A phenylalanine sits in the middle of a helix on RelE, the toxin of a bacterial addiction module, offering an aromatic ring amid charged and polar neighbours. The site around it takes in a second helix and the strand near the start of the chain.

The target sequence: MVMYKLDFSGQGKKCLQLLDREIGQRIFDKLKWLIENVGSVEHLQLKGKYSGLYKLKVGAYRVIYEIDHNKKVITVHKIGHRRDIYK

The starting design, a 64-residue minibinder: MSERAFELWIRALELGSESIAKFGGPAYVDYIDTYYRIQDILFSENPDFEEVERLLKKLEEAIQ

Predicted starting complex, target first:
Amino acid sequence: MVMYKLDFSGQGKKCLQLLDREIGQRIFDKLKWLIENVGSVEHLQLKGKYSGLYKLKVGAYRVIYEIDHNKKVITVHKIGHRRDIYK
Amino acid sequence: MSERAFELWIRALELGSESIAKFGGPAYVDYIDTYYRIQDILFSENPDFEEVERLLKKLEEAIQ
Repeated sequence: MVMYKLDFSGQGKKCLQLLDREIGQRIFDKLKWLIENVGSVEHLQLKGKYSGLYKLKVGAYRVIYEIDHNKKVITVHKIGHRRDIYK
Repeated sequence: MSERAFELWIRALELGSESIAKFGGPAYVDYIDTYYRIQDILFSENPDFEEVERLLKKLEEAIQ
């Protein structure tokens, strides 16, 4: 079975430190789901300055991530409220 | 990845969720380095399952 690693960029790690308990738990649960379903998920593509990256929706929060299919790695670059994350 | 490696890796992710649920985002600092070590071992060609279980126990104890 082909599995993807889950990695966090420097900015992604900083975002994790700021999450409160409830949203942080939900984000980690959704990331687990994403990893379990990488091949079947319709990855939601971003445009503009985030072109080539994807978003994961978790309530009012978004996770911006990158997929490297050659290395089998998903890298989380940013986590934040939908109002703030694209700035 | 073997079935055992997959189950242990999923448990590591669950412990991240549980740690944040209990302590919030600052707990991430103590969790993430151990998570990366577990992931690196489990995605290697010959995973040291004893070391992974030791690291998982460390994470579980930190949540207690």

That phenylalanine is target F28. Binder helix 1 runs along its helix, while binder helix 2 reaches across target L16 and Q17 to the strand. All structures and binding changes here come from computation, not from lab measurements. Each variant is built on the best design so far, the incumbent, and compared with it.

## I20R

Q: Is the I20R variant predicted to bind the target more strongly?

A: No, it appears comparable. Binder I20, in helix 1, rests against target G24 and F28. Arginine finds no lasting partner and the binder docks differently, so the tie does not show that the original spot accepts a charge. The starting design stays.

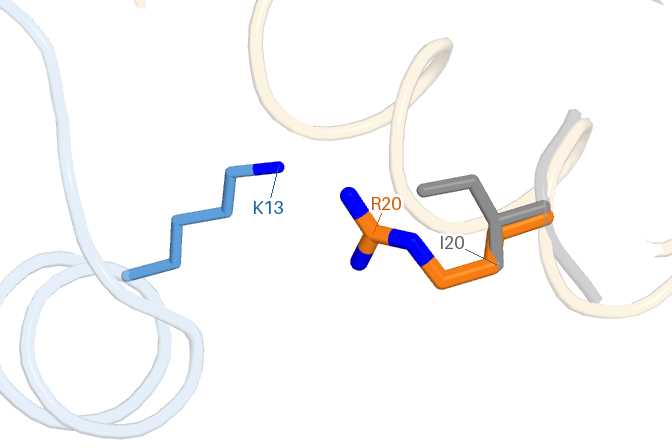
I20R near target K13, with the old binder laid onto the new pose: old side chain gray, new one orange, target residues blue. Dashes in these pictures mark polar contacts in a single prediction; the discussion ignores those that don't recur across predictions.

## W9L

Q: Does the W9L variant bind more tightly or more loosely than the incumbent?

A: Far more tightly, by prediction. In helix 1, binder W9 lies against target M3 and I35. Leucine keeps only M3, while binder S17 gains contact with target F28. The smaller side chain may let the helix settle more snugly. W9L is carried forward.

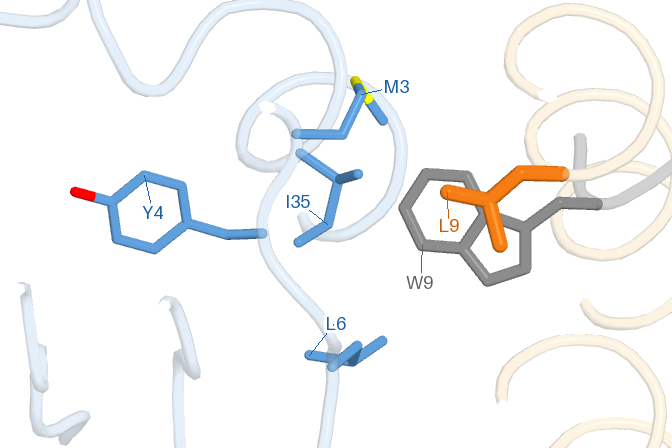
W9L beside target M3, Y4, L6 and I35.

## L13D

Q: Does the L13D variant outperform the incumbent at binding?

A: No, it is predicted to underperform. Binder L13, in helix 1, nestles among target F28, K32 and I35. Aspartate trades that packing for a salt bridge to K32, and the pose changes. A charge seems a poor fit for this largely greasy patch, even with a partner.

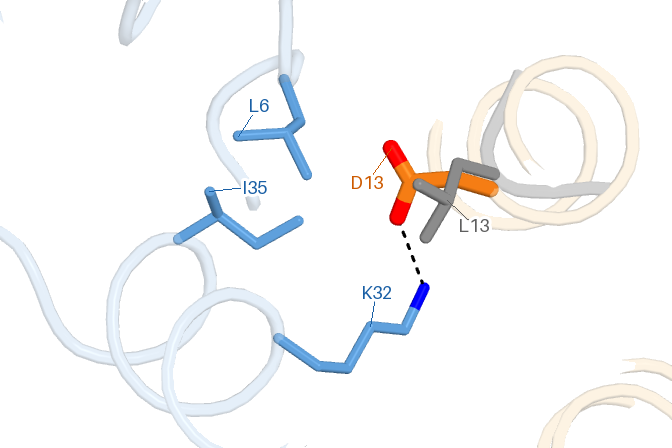
L13D with target L6, K32 and I35, the old binder laid onto the new pose.

## E14R+Y28E

Q: Before E14R+Y28E goes on the order sheet, does it hurt binding?

A: Yes, predicted binding suffers badly. Binder E14, in helix 1, leans on target K32, and binder Y28, in helix 2, covers target K13, L16 and Q17. The variant cannot be placed reliably. A positive charge beside K32 or the loss of the ring could each be responsible.

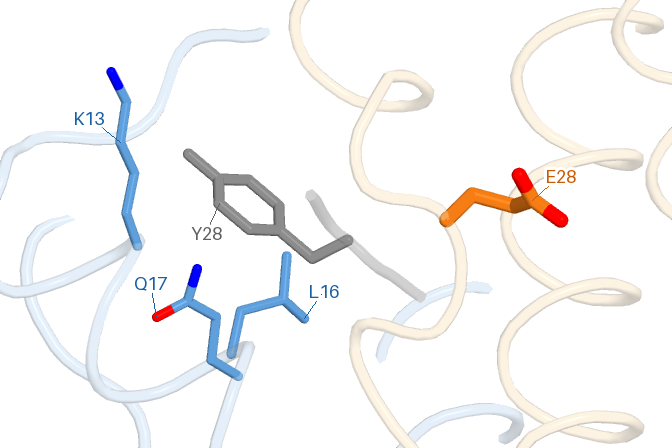
Y28E with target K13, L16 and Q17, the variant laid onto the earlier pose.

## P26K+E45D

Q: After P26K+E45D, does the binder attach better than before?

A: Yes, it is predicted to attach better. Binder P26, early in helix 2, only grazes target Q17 and L19, whereas K26 makes a backbone-to-backbone hydrogen bond with Q17. Lysine has the backbone NH that proline lacks, which may explain the gain. Binder loop position 45 has no stable target contact before or after, but neither edit is tested alone. Both are carried forward.

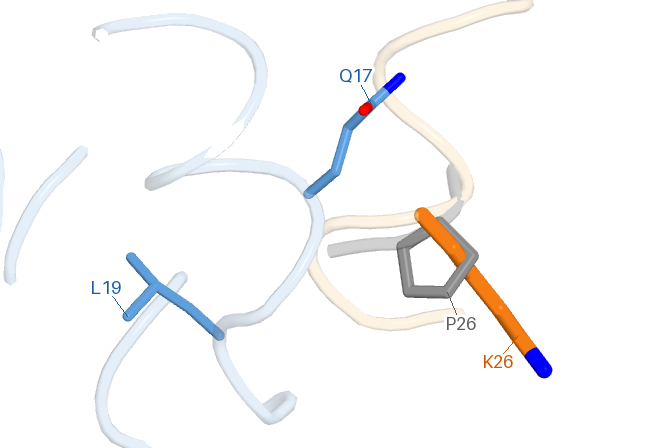
P26K beside target Q17 and L19.

## A21I

Q: True or false: A21I strengthens binding.

A: False; predicted binding gets much weaker. Binder A21, in helix 1, sits against target Q25, and with isoleucine no trustworthy pose emerges. A side chain that branches right beside the backbone may be hard to accommodate here.

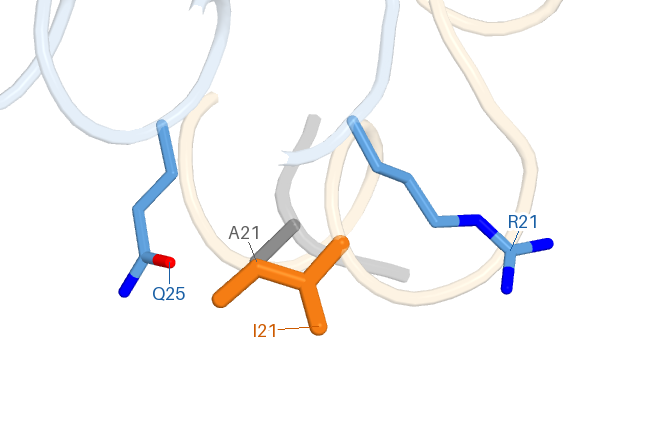
A21I beside target R21 and Q25.

## G24K+Y28L

Q: Is the G24K+Y28L variant predicted to bind more strongly?

A: No, it appears to bind far more weakly. Binder G24, in the loop between helices 1 and 2, brushes target L19, D20 and R21, while binder Y28 now meets target F8, K13 and L16. The variant has no dependable pose. Both variants that replace Y28 fare badly, but each carries a second edit, so the blame cannot be assigned.

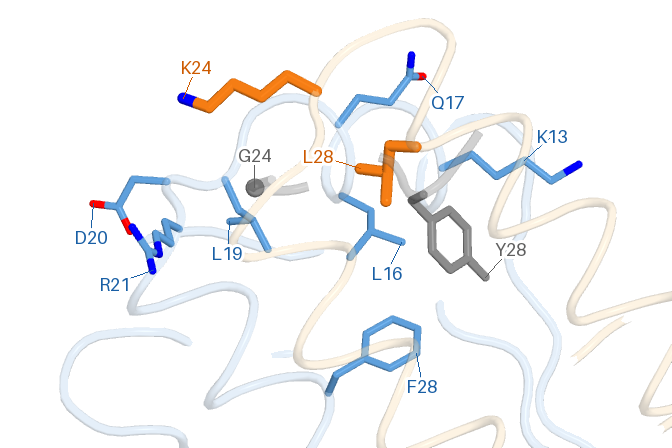
G24K+Y28L among target K13, L16, Q17, L19, D20, R21 and F28.

## Y36R

Q: Does the Y36R variant hold the target more tightly or more loosely than the incumbent?

A: Much more tightly, as modelled. Binder Y36, in helix 2, hydrogen-bonds to target D7 and the backbone of target F8, and rests on target K13. Arginine keeps the backbone bond and forms a salt bridge with D7, which apparently outweighs having the positive K13 close by.

Contacts shift elsewhere too. Binder I10 picks up target M3, and binder S17 gains a hydrogen bond to target Q25 and contact with target F28. Binder M1, L13 and E14 lose their packing against target M3, F28 and K32, respectively. Y36R joins the incumbent.

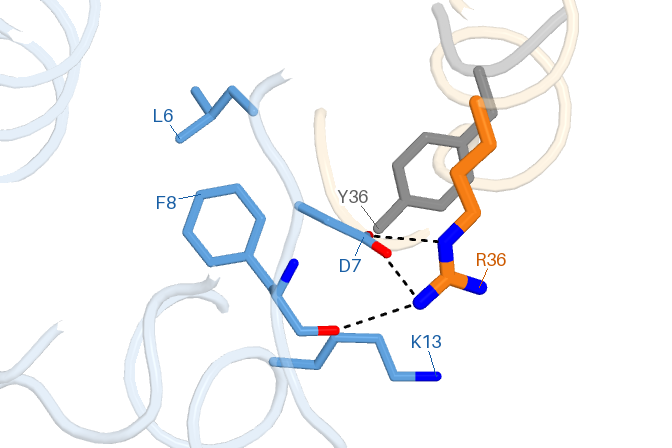
Y36R beside target L6, D7, F8 and K13.

## G24D

Q: Does the G24D variant outperform the incumbent?

A: No, it is predicted to underperform by a wide margin. The binder's loop glycine skims target L19, D20 and R21. Aspartate holds on to nothing, and the binder shifts to another pose. The turn may need glycine's small size or backbone freedom, which would also fit the result for G24K+Y28L.

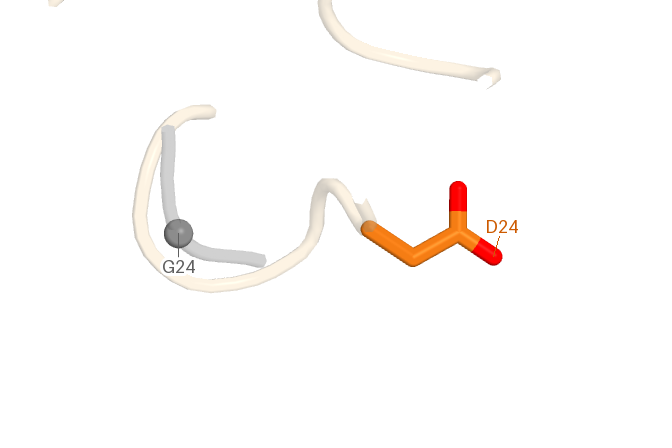
G24D, with the old binder laid onto the new pose and no target residue near enough to draw.

## D40N

Q: Before we order D40N, does it hurt binding?

A: No, it is essentially neutral in the prediction. Binder D40, in helix 2, forms a salt bridge with target K5, and asparagine replaces this with a hydrogen bond. A neutral polar partner seems to be enough. The incumbent keeps D40.

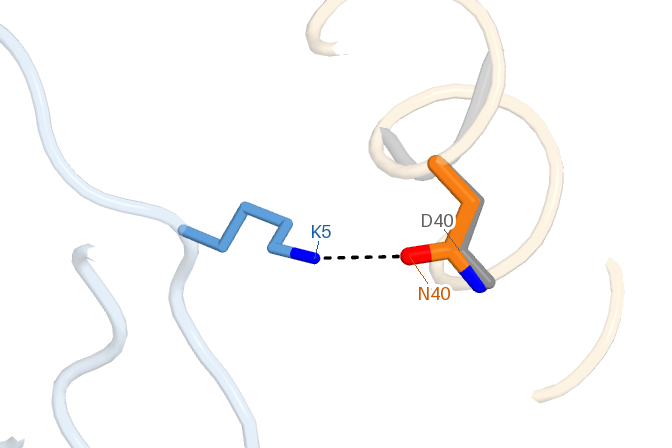
D40N beside target K5.

## V29E

Q: After V29E, does the binder attach better?

A: No, it is expected to attach far less well. Binder V29, in helix 2, fits against target K13, L16 and Q17, while glutamate hardly reaches Q17. Other contacts rearrange: some appear, but binder S17 and I20 both lose target Q25, and S17 also loses target F28. Despite the nearby lysine, this spot seems to call for nonpolar packing.

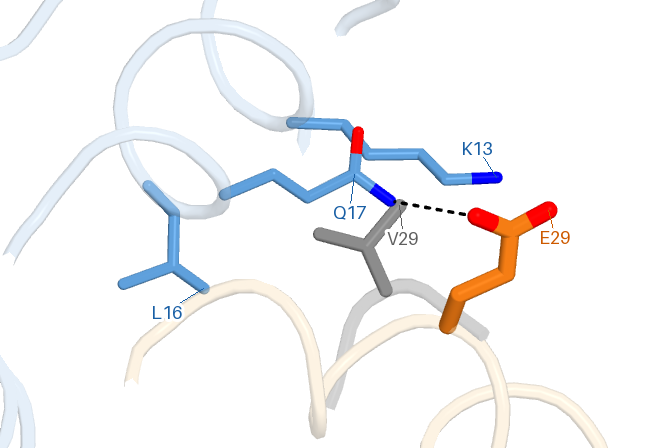
V29E beside target K13, L16 and Q17.

## F6V+F43W

Q: True or false: F6V+F43W strengthens binding.

A: False; computed binding gets far weaker. Binder F6, in helix 1, covers target M1 and M3, and binder F43, in helix 2, lies along target M3, Y4 and K5. No convincing pose is found for the variant. Valine may leave a gap or tryptophan may crowd the strand, and the pair cannot tell us which.

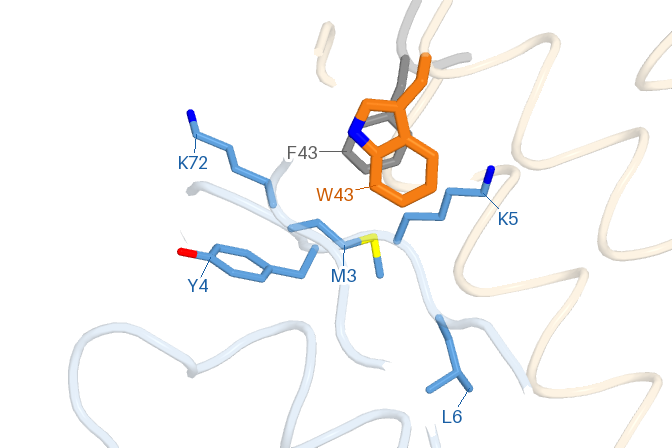
F43W with target M3, Y4, K5, L6 and K72.

## A21K

Q: Is the A21K variant predicted to bind more strongly?

A: No, it appears comparable. Lysine rests on target Q25 from helix 1, as alanine does. Size alone therefore seems not to explain A21I: a flexible, unbranched chain may bend clear where isoleucine cannot. The incumbent keeps A21.

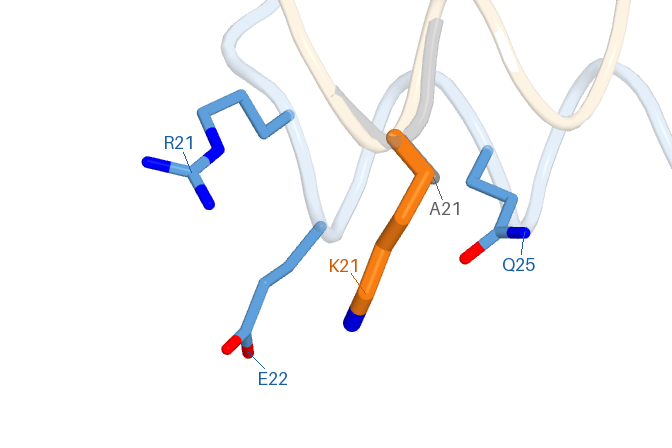
A21K beside target R21, E22 and Q25.

## I20S

Q: Does the I20S variant bind more tightly or more loosely than the incumbent?

A: Far more loosely in the prediction, unfortunately. Binder I20 now spans target G24, Q25 and F28. With serine the binder docks elsewhere, and S20 touches target M3 and hydrogen-bonds to its backbone. Both replacements of I20 change the pose, suggesting that it anchors helix 1. The contacts do not explain why arginine, in the starting design, comes at no clear cost.

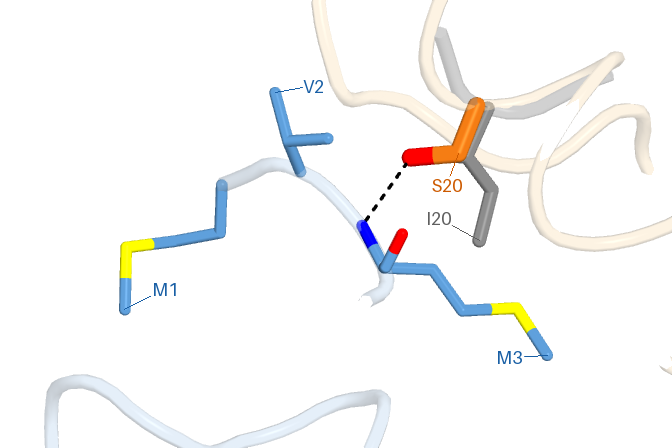
I20S with target M1, V2 and M3, the old binder laid onto the new pose.

## L13A

Q: Does the L13A variant outperform the incumbent?

A: No, they are predicted to perform alike. Binder L13 now contacts target K32 and I35, and alanine retains only K32. Bulk seems dispensable at this point on helix 1, so the trouble with L13D is more likely its charge, though that edit was made on an earlier incumbent. L13 stays.

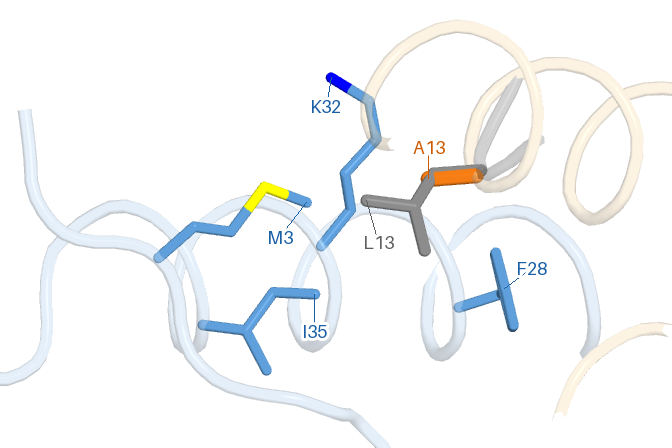
L13A with target M3, F28, K32 and I35.

## G16L

Q: Before G16L goes on the order sheet, does it hurt binding?

A: Yes, modelled binding suffers greatly. Binder G16, in helix 1, makes only glancing contact with target F28. Leucine presses on the ring and binder E14 regains target K32, but binder S17 and I20 lose target Q25, and binder K26 loses target Q17. The added bulk probably acts as a wedge where glycine leaves room for the ring.

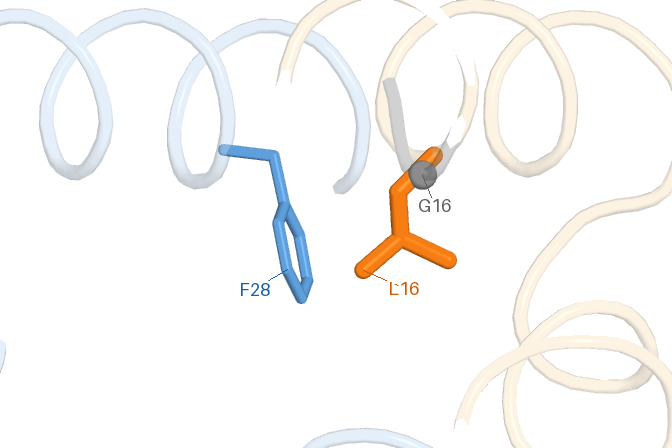
G16L beside target F28.

## G25V+V29F

Q: After G25V+V29F, does the binder attach better than before?

A: No, it is predicted to attach much less well. Binder G25, at the start of helix 2, shares a backbone hydrogen bond with target L19. Valine loses it and leans on target L16 and Q17. Binder F29 keeps the partners of V29 and adds target F8.

Nearby, the backbones of binder A21 and K22 gain hydrogen bonds to target R21, while binder I20, A21 and K26 slip off target G24, Q25 and Q17, respectively. Either larger side chain could be displacing this end of the binder. Neither edit is kept.

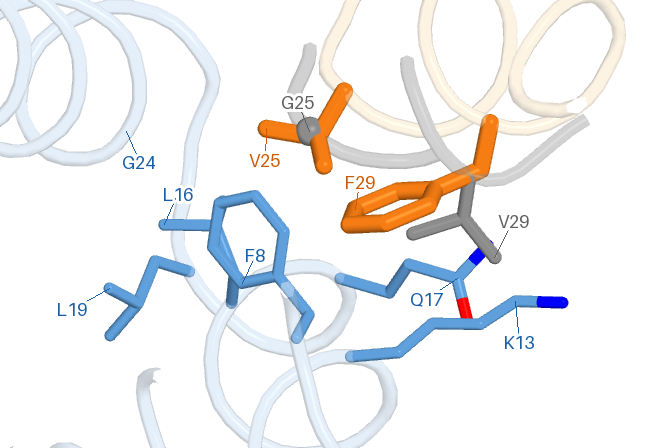
G25V+V29F among target F8, K13, L16, Q17, L19 and G24.

## What this target wants

The best design overall is W9L+P26K+Y36R+E45D. It is predicted to bind far better than the start, with a confidently modelled interface.

Its sequence: MSERAFELLIRALELGSESIAKFGGKAYVDYIDTYRRIQDILFSDNPDFEEVERLLKKLEEAIQ

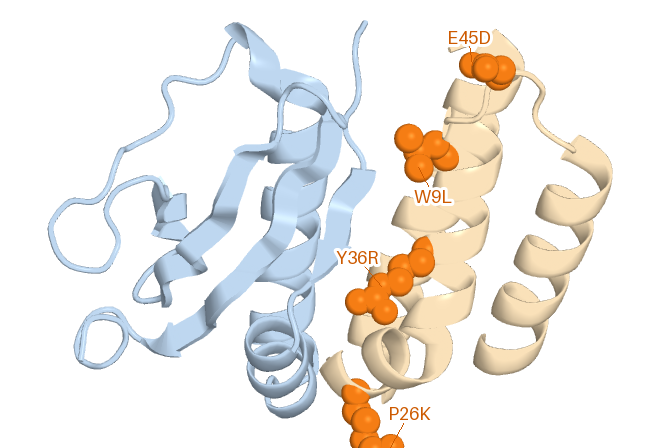
The whole final complex, with the target pale blue, the binder pale orange and the side chains changed by W9L+P26K+Y36R+E45D as orange spheres.

The predictions favor nonpolar packing in two areas. Binder I20, Y28, V29 and I32 cover the surface around target F28, L16 and F8, with single edits supporting I20 and V29. Binder F6, L9, I10 and F43 surround target M3, and leucine does much better than tryptophan at position 9.

Along the target's strand, they favor polar partners: binder R36 for target D7 and the F8 backbone, and aspartate or asparagine at binder position 40 for target K5. Binder Q39 bonds to the backbone of target L6, and over on the helix binder S17 bonds to target Q25 and D29, though neither is varied.

Where the chains come close, the predictions favor keeping glycine at binder positions 16 and 24. Glycine at 25 and lysine in place of proline at 26 also look preferable, but only on the evidence of paired edits. Binder position 13 tolerates alanine, and 21 tolerates lysine. The binder edits they discourage are acids at 13, 24 and 29, serine at 20, isoleucine at 21, and bulk at 16, opposite the ring of target F28.